Engineer: The target is an integron-associated effector binding protein domain-containing protein from Bacilli: MADYTLQHKKSFTLTAYGFSIQSNFQDMPAMLKEKAEFWSKLKADGRFDKLKEAAKDDREWSVNEVYQGKPWNYFAVEAGKSVADATRFIEFPDSDYIVVSGSGDKEALFDQLTYRAFGEVLAVITDYAYIGGPNATYRKDNGDGTFYGEFWVPVVRK

Our starting design is a 66-residue minibinder: DLSLFIYLFQMASAEFQLFKEGKKNKKEVLKDLESVEKYLKKQAKTPQGKKALKTFRKYKKDFEED

Predicted starting complex, target first:
């Protein structure tokens, strides 16, 4: 049985730096290169640390969203103080969510949770459907060399 | 290949959002999803590729029935 929970969440907002993906699905290597280059630049130019300093907790978020008709990927936090040059303030509506959780290596955790949610849980559930909307995954330091994380996928009852 | 699942998730989310915004009708979305499905059939040589195809077909079916 797939390991997940159903949770209702009130609306919330994430403060983010992100980029719009320019490559299409027929050029997968170009897409991967775009994502890798953006995340590398974000770390090198201090924006990664800037968001973490503004965060109200120690959760680091990765967000996927369609915005203005284009797919976007973001690094985000729930902000406790202003980040005037943020790319976007991403609104997550009041909704039910399928939540997939786990612990693992910092750099691999987002992909592992995405695979479990998208490749395993959502592939077999029958009572709920993903109907679109932004999705978010966070990671949080356990303090022992591993990270805890959750992938939040908005769903509706069929 | 985890990147394929992330891409499929983004593609499906984009198409469903365009439908909800009235920028594409149901027929247009289904045609686009069929194009992605054809690509996935060509890639369905590994266990991950076969699972990606199965997952995508479920999302397409759920949209058709909604």
């Amino acid at each position: 049985m797939a390991d997940y929970t159903l949770q209702h969440k009130k609306s919330f907002t994430l403060t983010a730096y992100g980029f719009s993906i320019q490559s299409n699905f027929q050029d997968m290597p170009a897409m991967l290169k775009e994502k890798a280059e953006f995340w590398s630049k974000l770390k090198a130019d201090g924006r990664f640390d800037k968001l973490k300093e503004a965060a109200k907790d120690d959760r680091e978020w990765s967000v996927n969203e369609v915005y203005q008709g284009k797919p976007w990927n973001y690094f985000a936090v729930e902000a406790g103080k202003s980040v005037a040059d943020a790319t976007r303030f991403i609104e997550f509506p009041d909704s039910d969510y399928i939540v997939v959780s786990g612990s693992g290596d910092k750099e691999a955790l987002f992909d592992q949770l995405t695979y479990r949610a998208f490749g395993e849980v959502l592939a077999v559930i029958t009572d709920y459907a993903y109907i679109g909307g932004p999705n978010a995954t966070y990671r949080k330091d356990n303090g022992d060399g591993t990270f805890y994380g959750e992938f939040w996928v908005p769903v509706v009852r069929k | 290949d985890l990147s394929l699942f992330i891409y499929l998730f983004q593609m499906a989310s984009a198409e469903f959002q365009l439908f909800k915004e009235g920028k594409k009708n149901k027929k247009e979305v289904l045609k686009d999803l069929e194009s992605v499905e054809k690509y996935l059939k060509k890639q369905a040589k590994t266990p991950q590729g076969k699972k990606a195809l199965k997952t995508f077909r479920k999302y397409k079916k759920d949209f058709e029935e909604d």

How does it sit?

Analyst: All structures and outcomes here are computed, not measured in a lab. The binder's first helix lies across the target's Phe25, Val66, Tyr115, Phe118 and Tyr130, while its third meets the target around Leu122. In each step, swapped residues are the binder's, and their contacts are the target's.

Engineer: Take Ala14Phe, Leu18Met and Asp32Phe. Ala14 touches Val66, Leu18 grazes Gly69, and Asp32 has no steady partner.

Analyst: Computed binding goes up, making this the baseline. Phe14 spreads over Ile21, Asn64, Glu65, Val66 and Pro71, Met18 meets Val66 and Lys70, and Phe32 finds Phe25. Together they probably bury more hydrophobic surface.

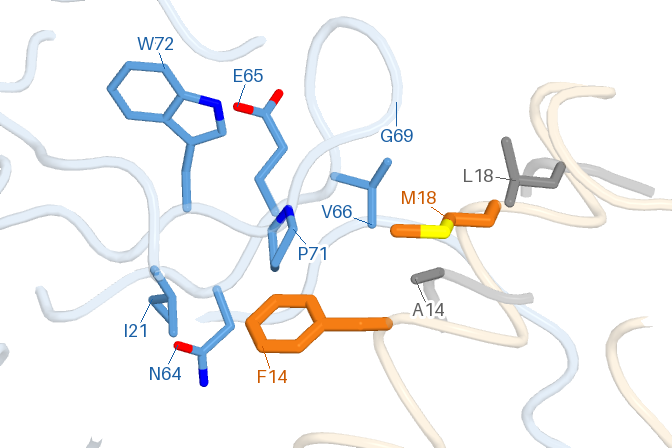
Ala14Phe and Leu18Met near Val66 and Pro71, with old side chains gray, new ones orange and target residues blue. Here and below, any dashes link polar atoms that lie close in one sampled model; the text goes by what most predictions agree on, which may be fewer bonds.

Engineer: What about Gln10Phe and Phe14Met? Gln10 brushes Met31, Lys35, Asn64 and Thr114; Phe14 covers the Val66 patch.

Analyst: A large predicted loss, with no reliable placement. Crowding at 10 or losing the ring at 14 could be responsible.

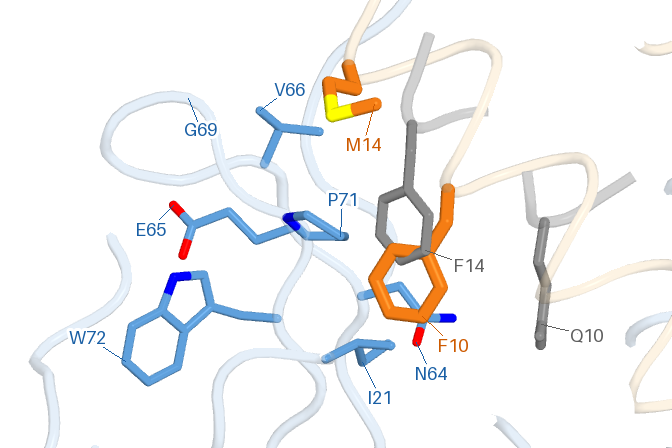
Phe14Met and Gln10Phe, with target Ile21, Val66 and Pro71.

Engineer: And Phe14Asn at that patch, with Tyr39Leu, where tyrosine skims Phe25?

Analyst: Computed binding drops sharply, and the binder's position is uncertain. Small, polar asparagine may cover the patch poorly.

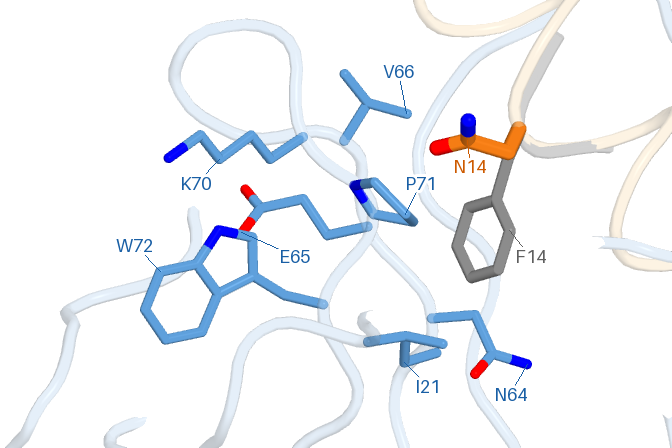
Phe14Asn laid onto the earlier pose, near target Ile21 and Val66.

Engineer: Glu21Arg and Lys23Arg? The originals touch Val66 and Gly69, respectively.

Analyst: The predicted loss is large. With no dependable pose, contacts cannot explain it.

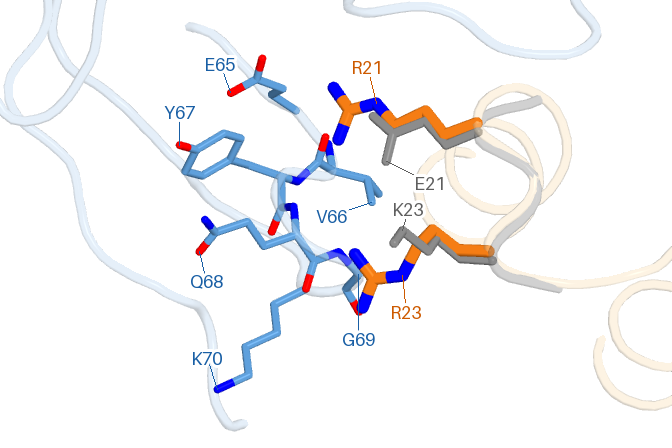
Glu21Arg and Lys23Arg laid onto the earlier pose, near target Val66 and Gly69.

Engineer: Consider Tyr7Glu and Lys20Thr. Tyr7 hydrogen-bonds to the Asn24 and Phe25 backbone and touches Phe25, Met28 and Met31; Lys20 meets Gly132.

Analyst: Computed binding goes down. Glu7 forms a salt bridge with Lys35 and Thr20 bonds to Ile131's backbone, but the binder's Ser13 loses hydrogen bonds to Tyr130 and Asn135, perhaps offsetting both.

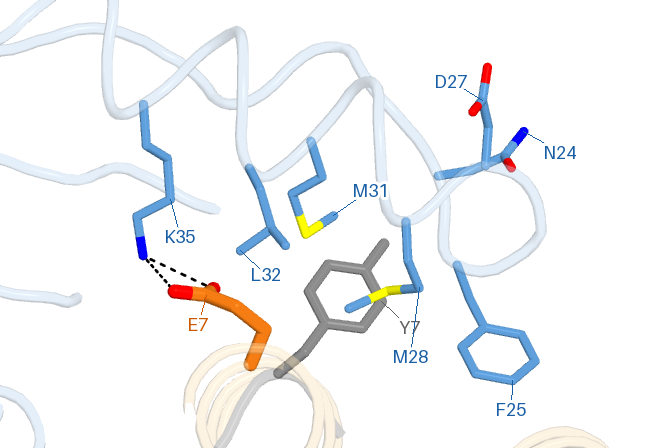
Tyr7Glu among target Phe25, Met28 and Lys35.

Engineer: Phe16Leu with Glu21Gln? Phe16 rests against Tyr130 and Ile131, Glu21 against Val66.

Analyst: A predicted gain, and both carry forward. Leu16 keeps Tyr130, while Gln21 adds a hydrogen bond to Val66's backbone. That may help, since an amide can donate where a carboxylate cannot.

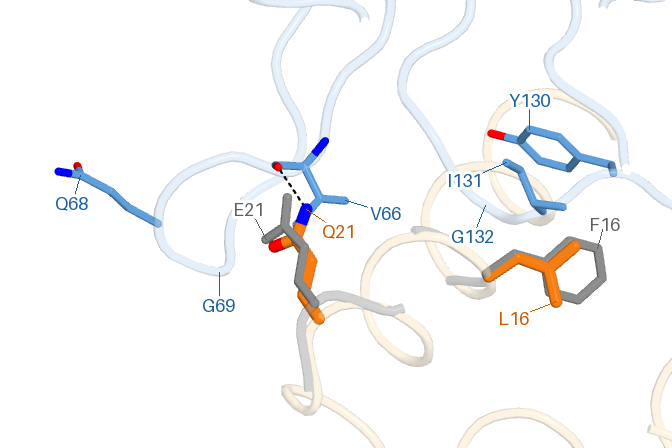
Phe16Leu and Glu21Gln near target Val66 and Tyr130.

Engineer: Now Phe14Ala, Met18Phe and Tyr59Leu. Phe14 covers its patch, Met18 touches Val66 and Lys70, and Tyr59 touches Leu122 and bonds to Phe118's backbone.

Analyst: Computed binding falls steeply. The pose shifts: Ala14 retains only Val66, Phe18 has no steady contact, and Leu59 meets Tyr130. Two anchors have probably gone at once.

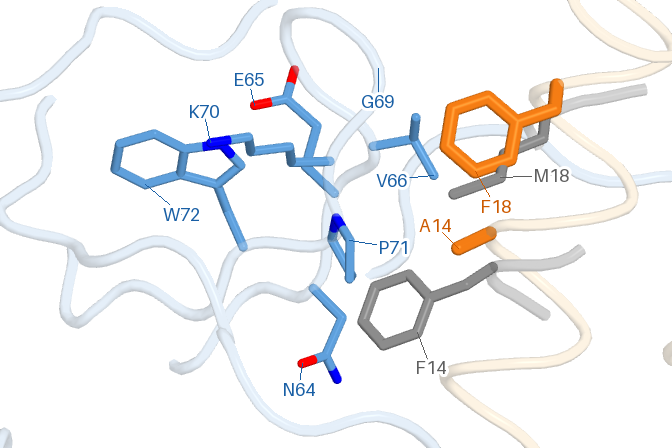
Phe14Ala and Met18Phe near target Val66, Lys70 and Pro71.

Engineer: How about Leu4Ile with Tyr7Glu? Leu4 touches Met28, and Tyr7 still bonds to the Asn24 and Phe25 backbone.

Analyst: Computed binding goes up, so the baseline takes both. Ile4 keeps Met28; Glu7 touches Met28 and Leu32 and pairs with Lys35. That salt bridge also appeared in a predicted loss, so its value seems to depend on the accompanying swaps.

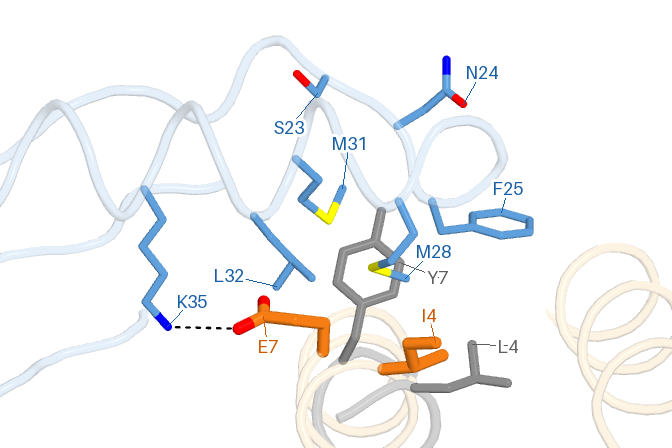
Tyr7Glu and Leu4Ile near target Met28 and Lys35.

Engineer: Lys51Trp and Thr55His? Lys51 forms a salt bridge with Glu120; Thr55 touches Gly119 and Ala123.

Analyst: That gives a predicted loss. His55 keeps those neighbors and Trp51 lies against Tyr115, Gly119 and Glu120, but packing may not replace the charge pair.

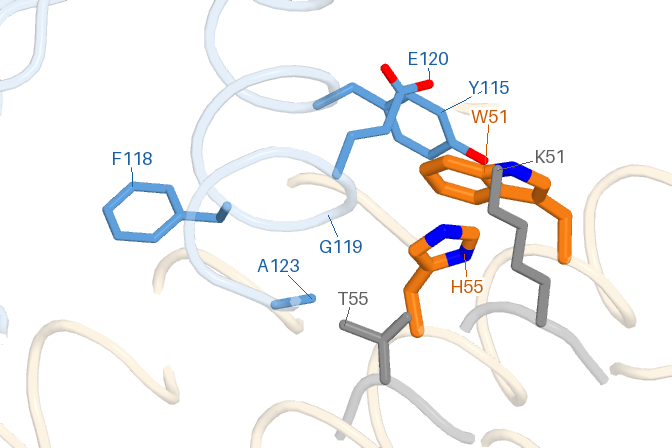
Thr55His and Lys51Trp near target Glu120 and Ala123.

Engineer: Take Ile4Val, Phe9Leu and Tyr39Trp. Ile4 meets Met28; Phe9 meets Tyr115, Phe118 and Gly119; Tyr39 meets Phe25 and Gln26.

Analyst: Computed binding holds about level, and the baseline stays. Of those partners only Gln26 drops away, suggesting these sites tolerate some variation in hydrophobic size.

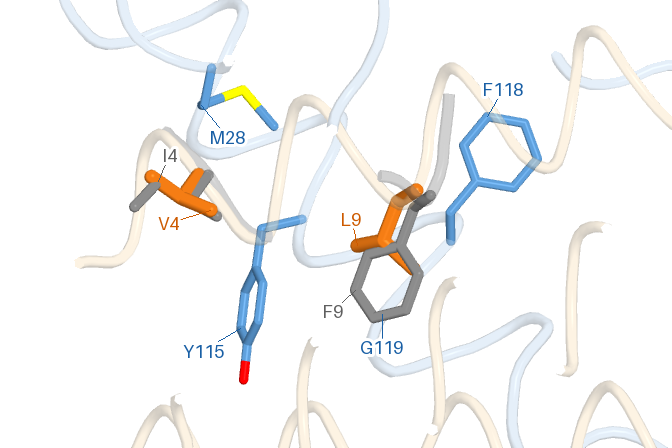
Phe9Leu and Ile4Val near target Met28, Tyr115 and Phe118.

Engineer: Lys23Gln and Lys51Arg? Lys23 grazes Gly69, and Lys51 pairs with Glu120.

Analyst: Little predicted change, so neither is kept. Gln23 settles against Gly69, while Arg51 only brushes Tyr115 and Glu120. That salt bridge may therefore be dispensable.

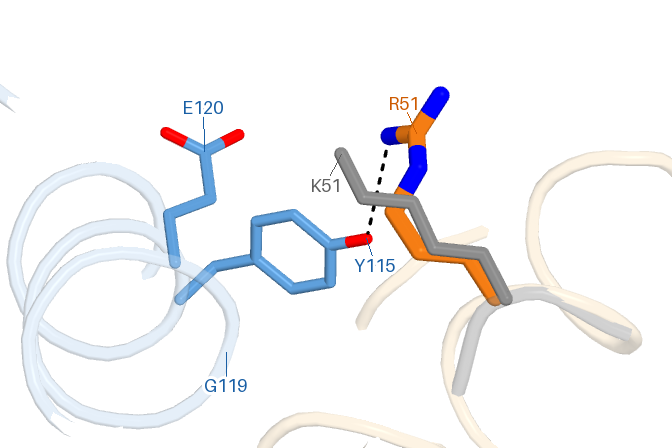
Lys51Arg beside target Tyr115 and Glu120.

Engineer: What of Phe9Met, Ser13Asp and Phe32Met? Phe9 touches Tyr115, Phe118 and Gly119, Ser13 touches Phe118 and Tyr130 and bonds to Asn135, and Phe32 meets Phe25.

Analyst: Computed binding goes down. Met32 keeps Phe25 and Asp13 adds a bond to Tyr130, but Met9 retains only Phe118. Thinner packing or a partly buried charge could be the cost.

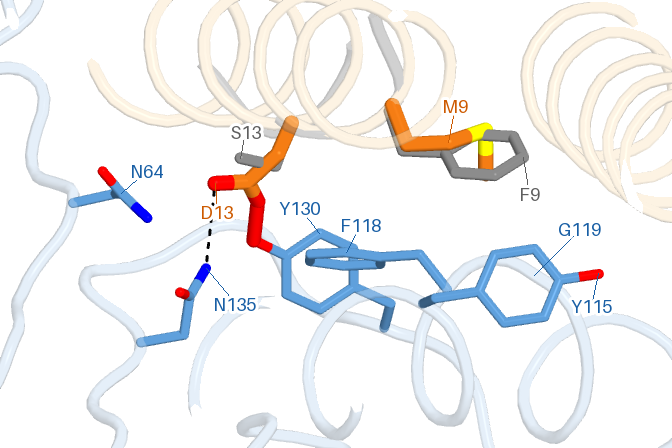
Ser13Asp and Phe9Met near target Phe118, Tyr130 and Asn135.

Engineer: Ile6His, Gln21Met and Tyr59Val? Ile6 touches Asp111, Thr114 and Tyr115. Gln21 and Tyr59 bond to the backbones of Val66 and Phe118, respectively.

Analyst: A large predicted loss follows. His6 bonds to Asp111 but leaves Tyr115, Met21 keeps only packing, and Val59 just reaches Tyr130. Losing both backbone bonds plausibly contributes.

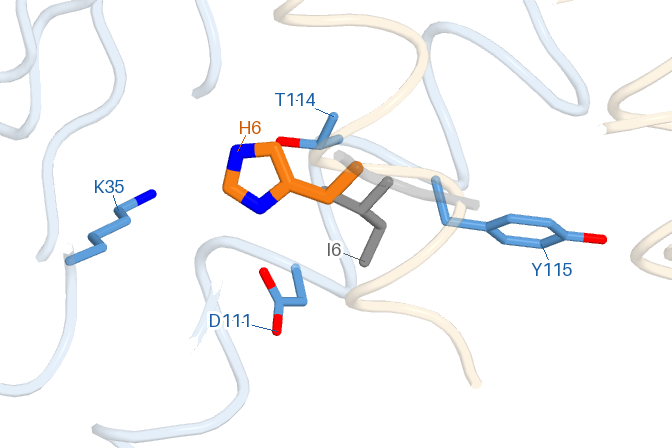
Ile6His near target Asp111, Thr114 and Tyr115.

Engineer: Consider Glu7His and Leu16Asn. Glu7 pairs with Lys35 beside Met28 and Leu32; Leu16 rests on Tyr130.

Analyst: Computed binding goes far down. His7 touches only Met31 and Asn16 has no steady partner, so grip probably weakens at two separate places.

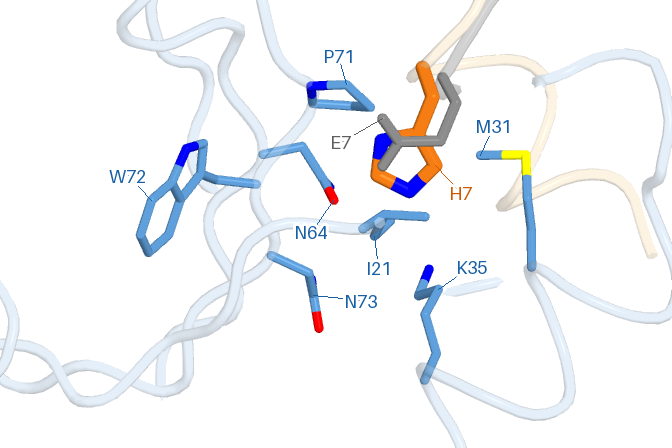
Glu7His near target Met31 and Lys35, with the old binder laid onto the new pose.

Engineer: And Ile6Val with Tyr39Phe? Ile6 meets Asp111, Thr114 and Tyr115; Tyr39 meets Phe25 and Gln26.

Analyst: This predicted gain becomes the baseline. Val6 keeps all three partners and Phe39 keeps Phe25. The binder's Phe5 and Gln48 gain contacts with Tyr115, so the trimmed side chains may allow closer seating.

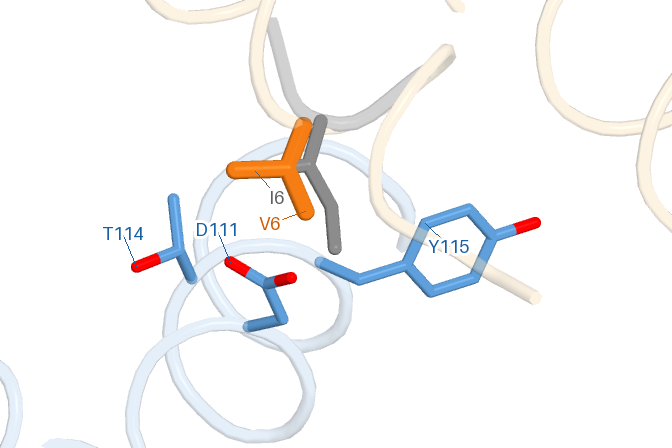
Ile6Val beside target Asp111, Thr114 and Tyr115.

Engineer: Met18Leu and Phe39Glu? Met18 touches Val66 and Lys70, and Phe39 touches Phe25.

Analyst: Computed binding goes down. Leu18 trades Lys70 for Gly69, and Glu39 puts a charge against Phe25's ring, probably a poor match. The binder's Gln17 also loses its bond to Tyr130.

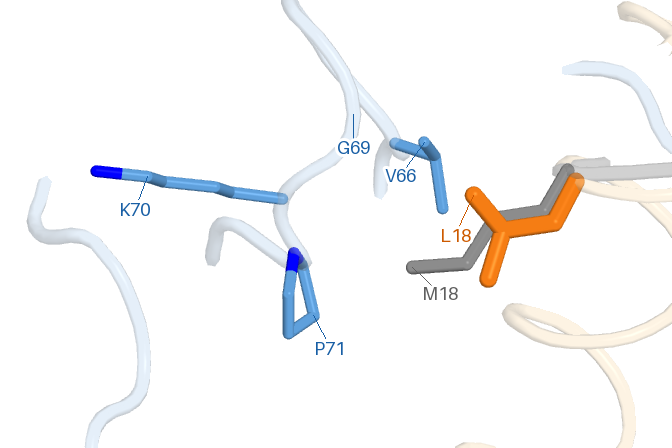
Met18Leu near target Val66, Gly69 and Lys70.

Engineer: Now Glu7Lys, Met11Phe and Gln48Leu. Glu7 pairs with Lys35, Met11 touches Met31, and Gln48 makes a backbone hydrogen bond with Tyr115.

Analyst: The predicted loss is large. Phe11 adds Asn24 and Phe25, but Leu48 only rests against Tyr115, and Lys7 sits near the like-charged Lys35. Repulsion is a likely contributor.

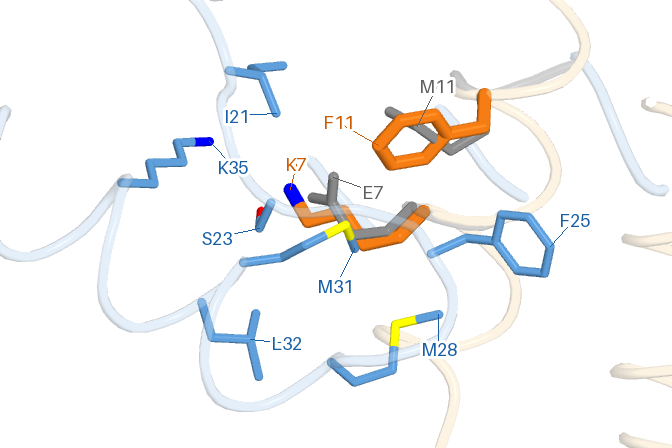
Glu7Lys and Met11Phe near target Phe25, Met31 and Lys35.

Engineer: Ile4Val, Gln17Met and Val36Lys? Ile4 touches Met28 and Val36 touches Phe25. Gln17 hydrogen-bonds to Tyr130 and the Asn64 and Val66 backbone.

Analyst: Computed binding drops a long way. Val4 slips off Met28, Lys36 bonds to Phe25's backbone, and Met17 keeps its packing without the hydrogen bonds. Since Val4 was tolerated earlier, the other swaps are likelier causes.

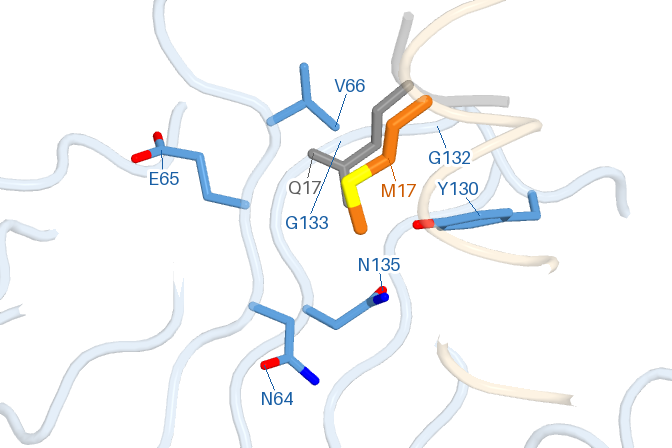
Gln17Met near target Asn64, Val66 and Tyr130.

Engineer: Which design comes out best?

Analyst: The one carrying Leu4Ile, Ile6Val, Tyr7Glu, Ala14Phe, Phe16Leu, Leu18Met, Glu21Gln, Asp32Phe and Tyr39Phe. It shows a large predicted gain over the start, with a confidently modelled interface: DLSIFVELFQMASFELQMFKQGKKNKKEVLKFLESVEKFLKKQAKTPQGKKALKTFRKYKKDFEED

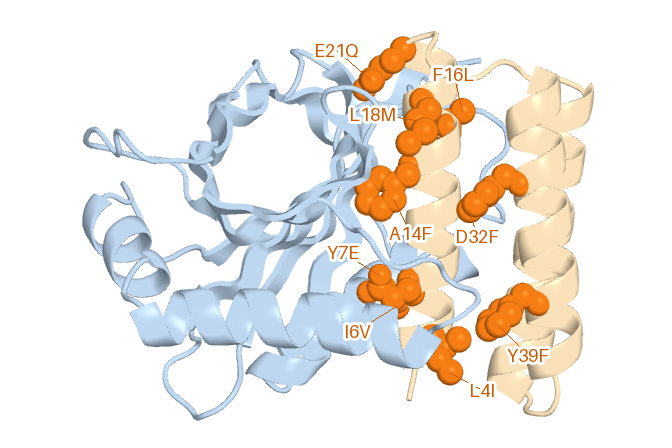
The final complex, with the target pale blue, the binder pale orange and side chains differing from the start as orange spheres.

Engineer: So what does this target want?

Analyst: Swaps came in groups, so individual roles are inferred. The predictions favor hydrophobic packing: an aromatic ring at binder position 14 over the target's Val66 and Pro71, with methionine at 18 alongside; valine at 6 and phenylalanine or leucine at 9 against Tyr115; leucine at 16 on Tyr130; and nonpolar side chains at 32, 36 and 39 around Phe25.

They also favor well-placed polar groups: glutamines at 17 and 21 and tyrosine at 59 bonding to the target's backbone, and, in the right context, glutamate at 7 facing Lys35. They disfavor shrinking 14 or 59, removing those hydrogen bonds, or placing charge against the target's Phe25 or a positive residue beside its Lys35.